Minibinder variants against a Clostridium LAGLIDADG protein

The target was a homing endonuclease LAGLIDADG domain-containing protein from Clostridium.

Target sequence: MREEDKAYIAGIIDGEGSIMLERIHKNQHPSPVVSVTSTTPELLKYLKTTLGSGTITKKTNYNKEKHKDCYTFVICYDSAINLLKDTYPYLIIKTKKLRAKMIIEEYKALTPRNGRYSEELLERKYEFYEKFRKIK

Starting minibinder: GYDKYLVYRIARYLGRRLRYYFRRRDEEMFDYYSDIAYDFVYAFDENLAGFLGYQLYGEYDRLSDEEFDDFFDDFFENFFEVIQ

All structures here are models of the binder with its target, and every binding outcome is a prediction drawn from them, not a measurement.

The binder swap D45->N was predicted to be deleterious, so the starting design remained the baseline. D45, in a loop, had rested against target T55 and hydrogen-bonded to it, whereas the variant could not be placed reliably on the target. Asparagine keeps the shape of aspartate but lacks its charge, which suggests that the acid mattered here.

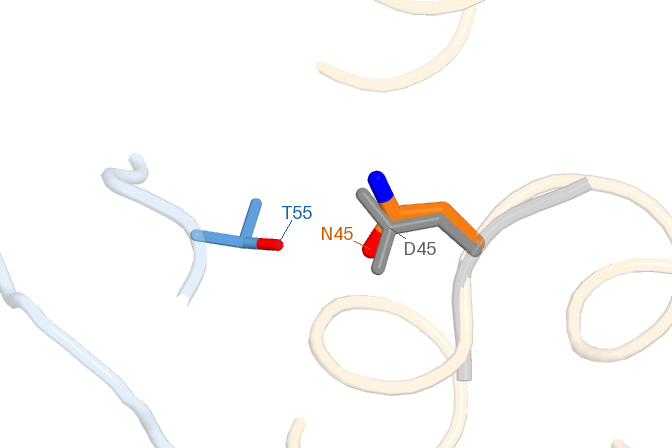
D45->N overlaid on the earlier pose near target T55, with the old side chain gray, the new one orange and the target blue. These views use one predicted model apiece and draw its polar contacts as dashes; the description keeps to bonds found in a majority of the models.

With N47->Q in helix 3, computed binding went up, and the variant became the baseline. Both amides hydrogen-bonded to the backbone of target C76, but glutamine lay against C76 itself, where asparagine had lain against target G54. Binder D74 also gained contact with target T57. The extra methylene probably let the amide reach the strand with a better fit.

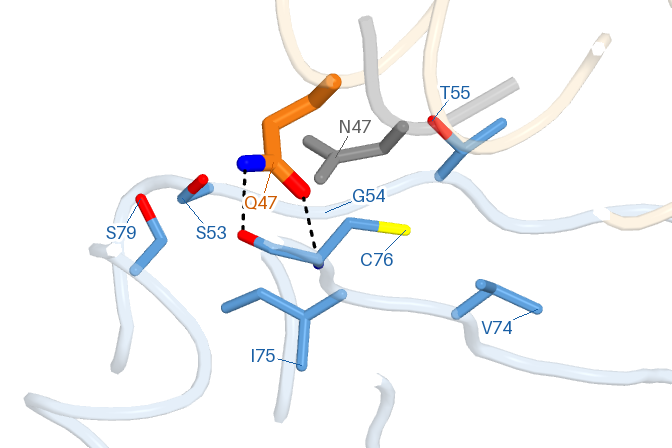
N47->Q beside target G54, I75 and C76.

A variant combining L48->S, E66->W and D74->T was expected to be a much weaker binder and was dropped. In the baseline, binder L48 grazed target T55, E66 met target Y62, and D74 hydrogen-bonded to target T57. The new sequence gave no dependable model of the complex, so the loss could not be assigned to one swap.

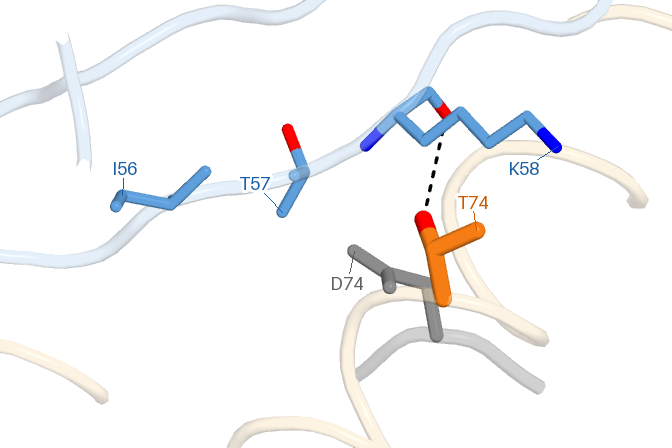
D74->T with target I56, T57 and K58.

The modelled interface deteriorated sharply with E46->S, Q47->D and N78->D, and the baseline stood. Binder E46 had leaned on target Y77, Q47 had bonded to the target backbone at C76, and N78 had made only glancing contacts. The variant's position was uncertain. Aspartate is shorter than glutamine and its side chain cannot donate a hydrogen bond, making position 47 a plausible contributor.

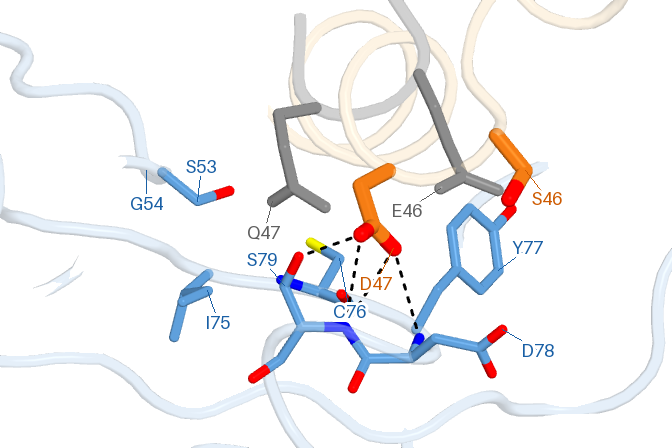
Q47->D and E46->S near target G54, C76 and Y77.

Together, F51->L, D70->E and D74->E were predicted to be beneficial, and all were carried forward. L51 in helix 3 covered target T55, T57 and V74, as phenylalanine had. In helix 4, E70 exchanged a hydrogen bond with target Y62 for bonds to the side chain and backbone of target T60. E74 kept the bond to target T57 and also reached K58 and its backbone. The longer acids may have spanned the gap more easily, although no swap was tested alone.

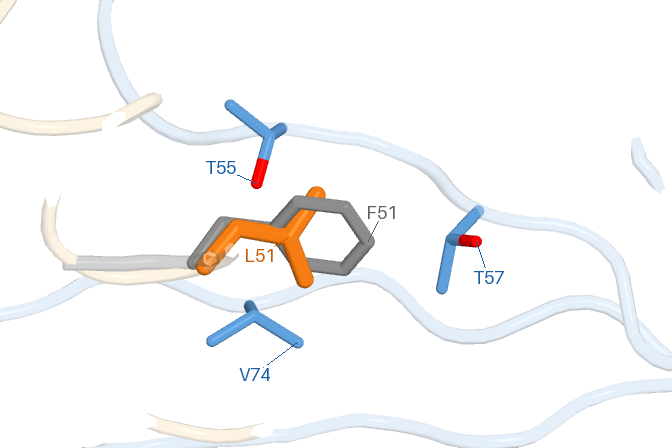
F51->L facing target T55, T57 and V74.

Computed binding went far down with D31->R, L51->R and Y54->S, which were discarded. Binder D31 had only brushed target K26, but L51 had sat against target T55, T57 and V74, and Y54 against target M20 and E22. No trustworthy arrangement emerged. Putting a charge beside valine while removing an aromatic ring probably undermined the nonpolar face of helix 3.

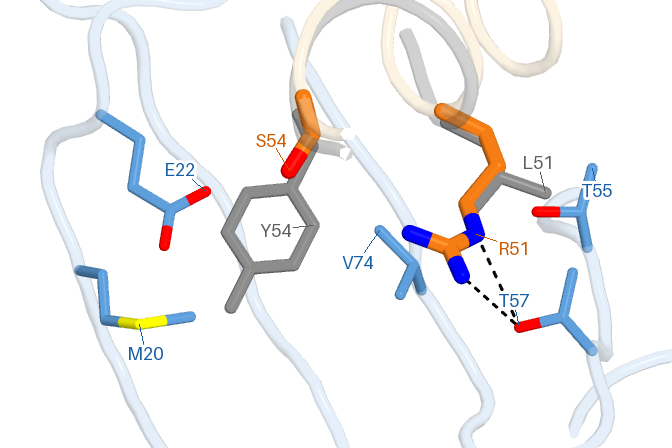
L51->R and Y54->S with target M20, E22, T55, T57 and V74.

On its own, E74->K gave an expected weaker binder, so glutamate stayed. E74 had hydrogen-bonded to target T57 and the backbone of K58, while lysine made no lasting target contact. A new contact between binder E67 and target Y62 did not compensate. A lysine side chain cannot accept hydrogen bonds, and it may also have been repelled by target K58.

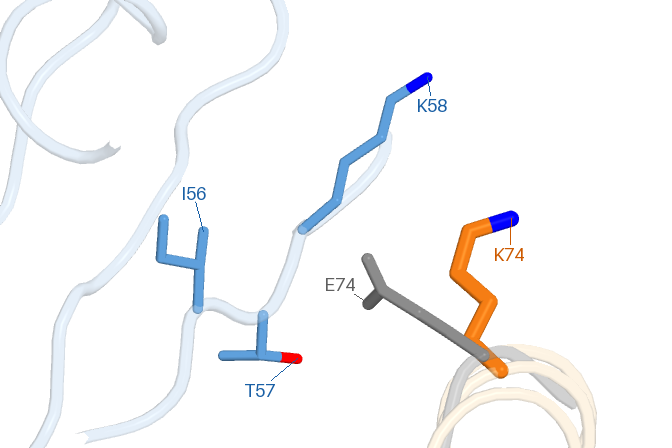
E74->K next to target I56, T57 and K58.

The swaps D31->T, Q47->N and E66->W were predicted to be deleterious and were not kept. N47 still bonded to the backbone of target C76 and added a bond to target T55, but T31 and W66 had no steady partners, so the hold of position 66 on target Y62 was gone. The binder shifted, bringing its Y42 to target Y77 and its D45 to target T55. Meanwhile, binder D35 left target K26, and L51 left target T55 and T57. The losses apparently outweighed the gains.

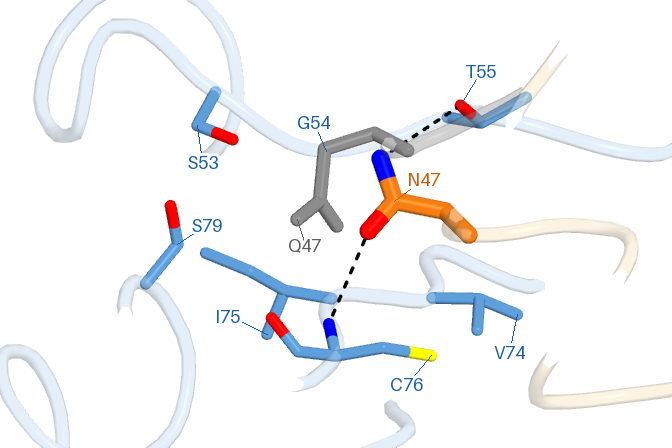
Q47->N among target G54, T55, V74 and C76.

With D31->Y, E46->N and L51->I, the modelled interface deteriorated greatly, leaving the baseline unchanged. Binder E46 had contacted target Y77, L51 had covered the patch around target V74, and D31 had been marginal. The variant found no well-defined binding mode. Isoleucine branches closer to the backbone than leucine and may have fitted poorly, but the other swaps could also have been responsible.

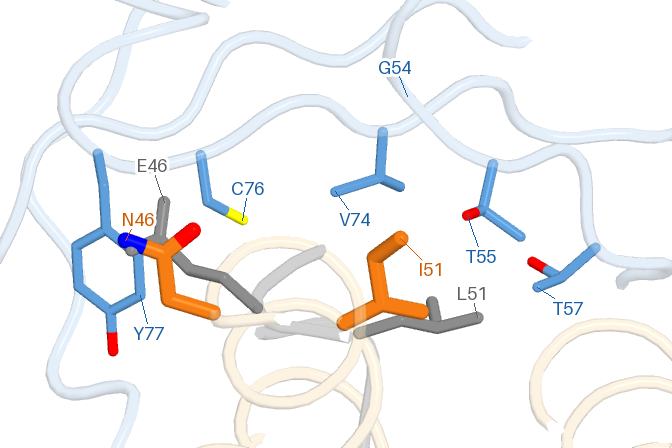
L51->I and E46->N near target T55, T57, V74 and Y77.

Pairing Q55->K with Y57->H in helix 3 sent computed binding up and set a new baseline. Position 55 had no persistent target contact before or after. Tyrosine at 57 had lain along target I24, H25 and K26, whereas the smaller histidine only skimmed that loop. The contacts did not explain the gain.

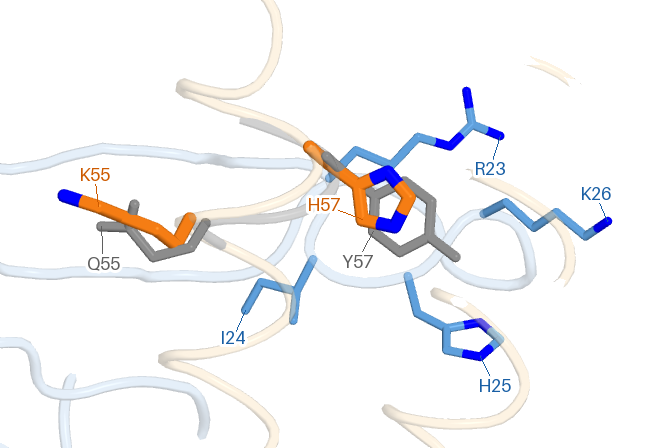
Y57->H and Q55->K with the target loop from R23 to K26.

The single swap E74->T was predicted to be deleterious and was set aside. Threonine still touched target T57 but lost glutamate's hydrogen bonds to T57 and the K58 backbone, although binder N78 gained one to the backbone of target I56. Read alongside the lysine result, this suggests that position 74 needed a long side chain able to accept hydrogen bonds.

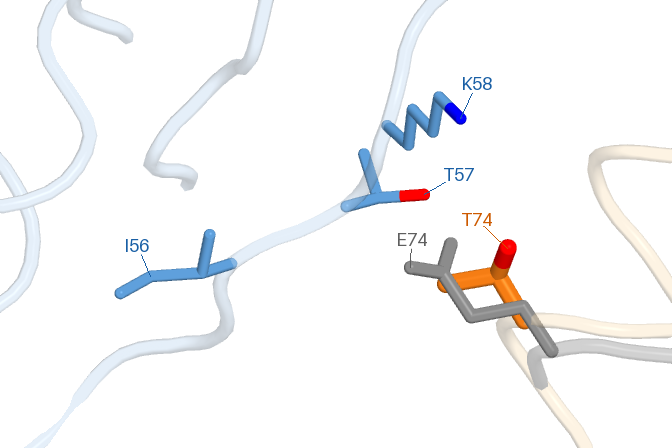
E74->T alongside target I56, T57 and K58.

D35->K with E67->Y produced a variant expected to bind far more weakly, and neither was retained. Each swap removed a salt bridge, from binder D35 to target K26 and from binder E67 to target K59. K35 instead met target H25, and Y67 lay along target T60 to Y62. Binder D31 took over the bridge to target K26, but D39 lost its bond to target H25, Y54 left target M20 and E66 left target Y62. Poorer charge matching with the target's lysines may have contributed.

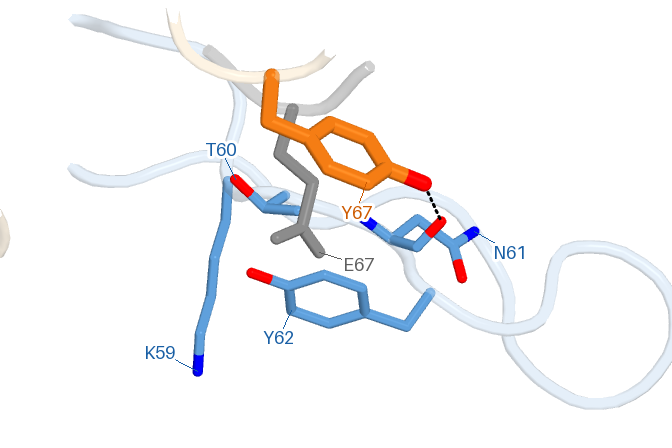
E67->Y beside target K59, T60, N61 and Y62.

The combination of Y38->F, G50->D and Y54->A was predicted to be strongly deleterious, and the baseline held. Binder Y38 in helix 2 had hydrogen-bonded to target Q28 and Y77, which a phenylalanine side chain cannot do. G50 had sat close to target I24, C76 and Y77, perhaps leaving little room for aspartate. Y54 had covered target M20, E22, V33 and V74, more than alanine could span. Without a reliable model of the variant, these explanations remained inferences.

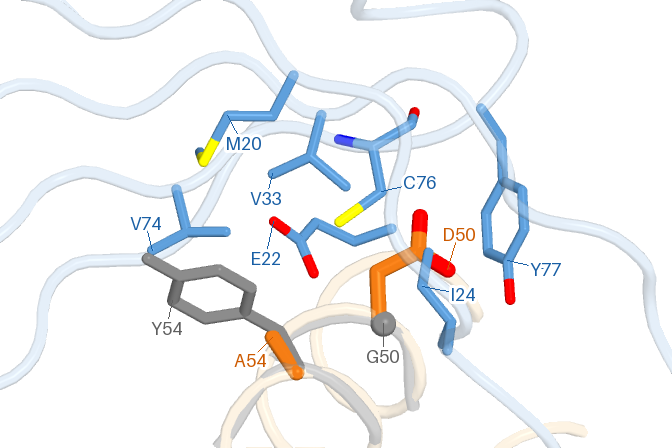
Y54->A and G50->D overlaid on the earlier pose near target M20, I24, V33, V74 and C76.

Computed binding went down steeply for E46->I, E67->R and N78->Y, so they were left out. I46 preserved the contact with target Y77, and Y78 gained a hydrogen bond to target K48 and contact with T55. R67, however, lay against target T60 without the salt bridge to K59. Binder E70 also lost its bond to the target T60 backbone, while Q47 and E66 parted from target G54 and Y62, respectively. The charge reversal may have unsettled helix 4.

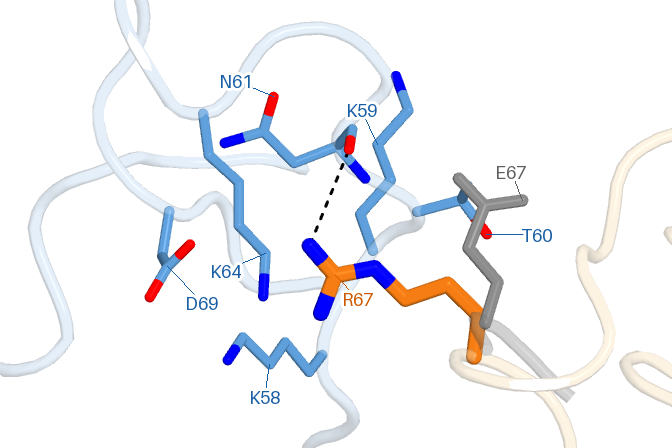
E67->R near target K58, K59 and T60.

A variant carrying E46->L, Q47->L and G53->I was expected to be a far weaker binder and went no further. Its placement on the target was unresolved. Binder E46 had rested on target Y77, and G53 had just reached target R23 and I24. Leucine cannot reproduce the bond from Q47 to the target C76 backbone, and isoleucine in place of glycine may have crowded the target loop.

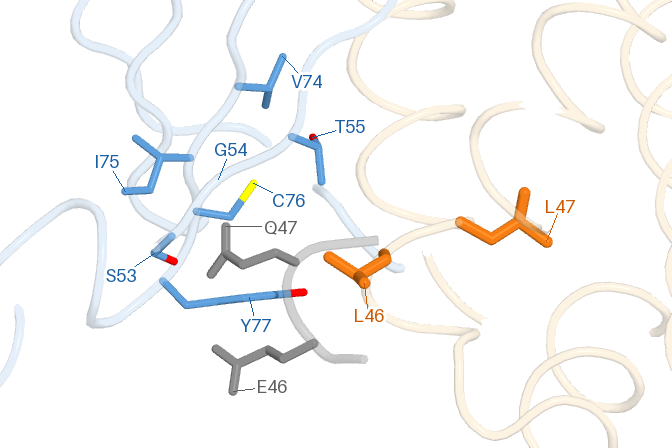
Q47->L and E46->L overlaid on the earlier pose beside target G54, C76 and Y77.

Under Y38->E, L51->F and E66->M, the modelled interface deteriorated severely, and the baseline was kept. No credible complex showed what replaced the contacts of binder L51 with target V74 or of E66 with target Y62. Earlier designs had accommodated F51, so suspicion fell more on the other swaps, particularly the removal of the Y38 ring from target I24 and H25 and of its bonds to target Q28 and Y77.

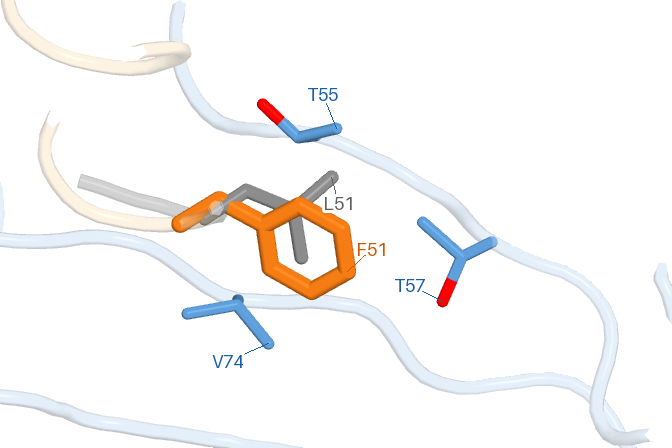
L51->F opposite target T55, T57 and V74.

Introducing D35->W, E46->W and Q47->L was predicted to be highly deleterious, and none was adopted. These swaps removed the acid that paired with target K26 and the amide that bonded to target C76, and added bulk at the position facing target Y77. The binder could not be positioned with confidence. Hydrophobic surface seemed a poor substitute for those polar contacts.

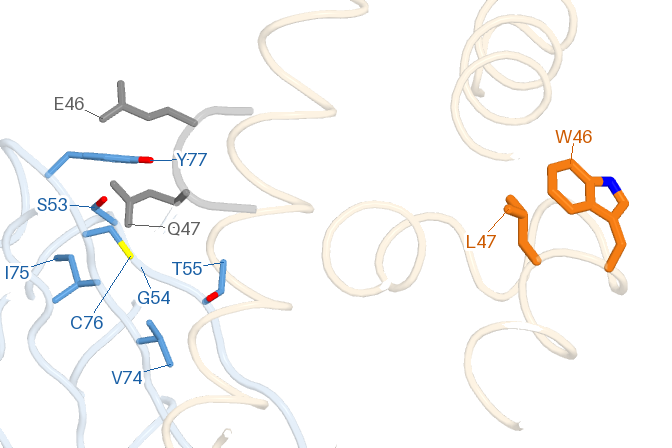
Q47->L and E46->W overlaid on the earlier pose by target G54, C76 and Y77.

The modelled interface improved with D39->N, A43->P and F68->I, which entered the baseline. In helix 2, D39 had hydrogen-bonded to target H25, which N39 touched only lightly. Positions 43 and 68 made no steady target contact in either design. Binder E67 gave up its salt bridge to target K59 for contact with Y62, and E74 lost its packing against target K58 while keeping the backbone bond. These contacts did not account for the improvement, which might have arisen within the binder's own fold.

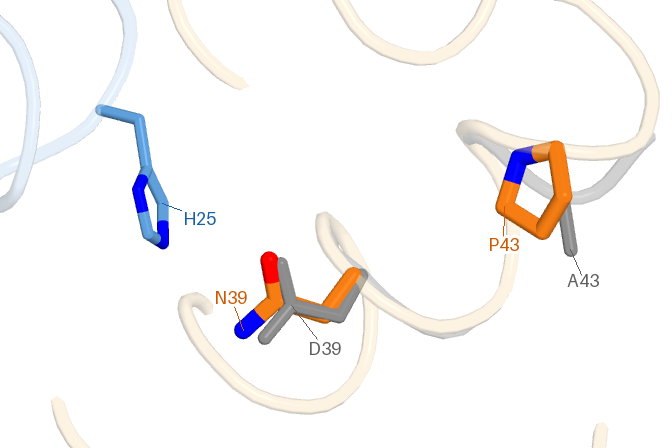
D39->N and A43->P with target H25.

With F22->L, D31->Y and E67->M, computed binding went down markedly, and the baseline stayed. Position 22 in helix 1 had no stable target contact with either residue. Binder Y31 gained contact with target K26, and H57 with target H25, while M67 only grazed target Y62, where glutamate had rested. These small changes hardly explained so large a loss, though removing acids near a lysine-rich surface may have mattered.

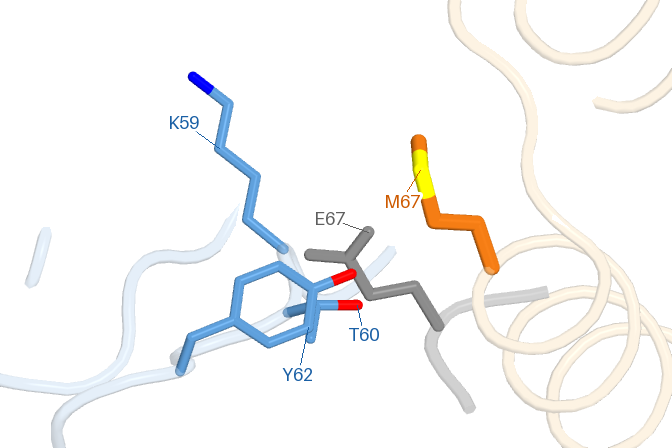
E67->M close to target K59, T60 and Y62.

The best design carried N47->Q, F51->L, D70->E, D74->E, Q55->K, Y57->H, D39->N, A43->P and F68->I. It was expected to be a much stronger binder than the start, and its interface was modelled with confidence.

Final sequence: GYDKYLVYRIARYLGRRLRYYFRRRDEEMFDYYSDIAYNFVYPFDEQLAGLLGYKLHGEYDRLSDEEIDEFFDEFFENFFEVIQ

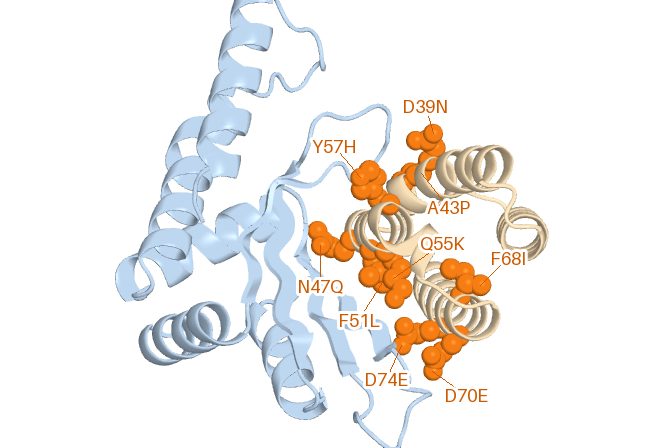
The whole final complex, with the target pale blue, the binder pale orange and the side chains that differ from the start as orange spheres.

Overall, the predictions favored a binder that laid helix 3 across the target's strands. They preferred glutamine at 47 to bond with the backbone of target C76, leucine at 51 over target T55, T57 and V74, and a large aromatic at 54 over target M20, V33 and V74. Binder E46 and L48 flanked these, against target Y77 and T55. From helix 2, Y38 offered a ring to target H25 and a hydroxyl to target Q28 and Y77, while D35 faced target K26. On helix 4, the predictions favored glutamates: E66 and E67 at target Y62, E70 at target T60, and especially E74 at target T57 and the K58 backbone.

The predictions disfavored neutralizing D45, putting lysine or threonine at 74, replacing the acids at 35, 46, 66 or 67, losing the amide at 47 or the tyrosines at 38 and 54, and enlarging the glycines at 50 and 53. Only positions 45, 47 and 74 were tested by single swaps, so the other preferences rested on combined changes and were less certain.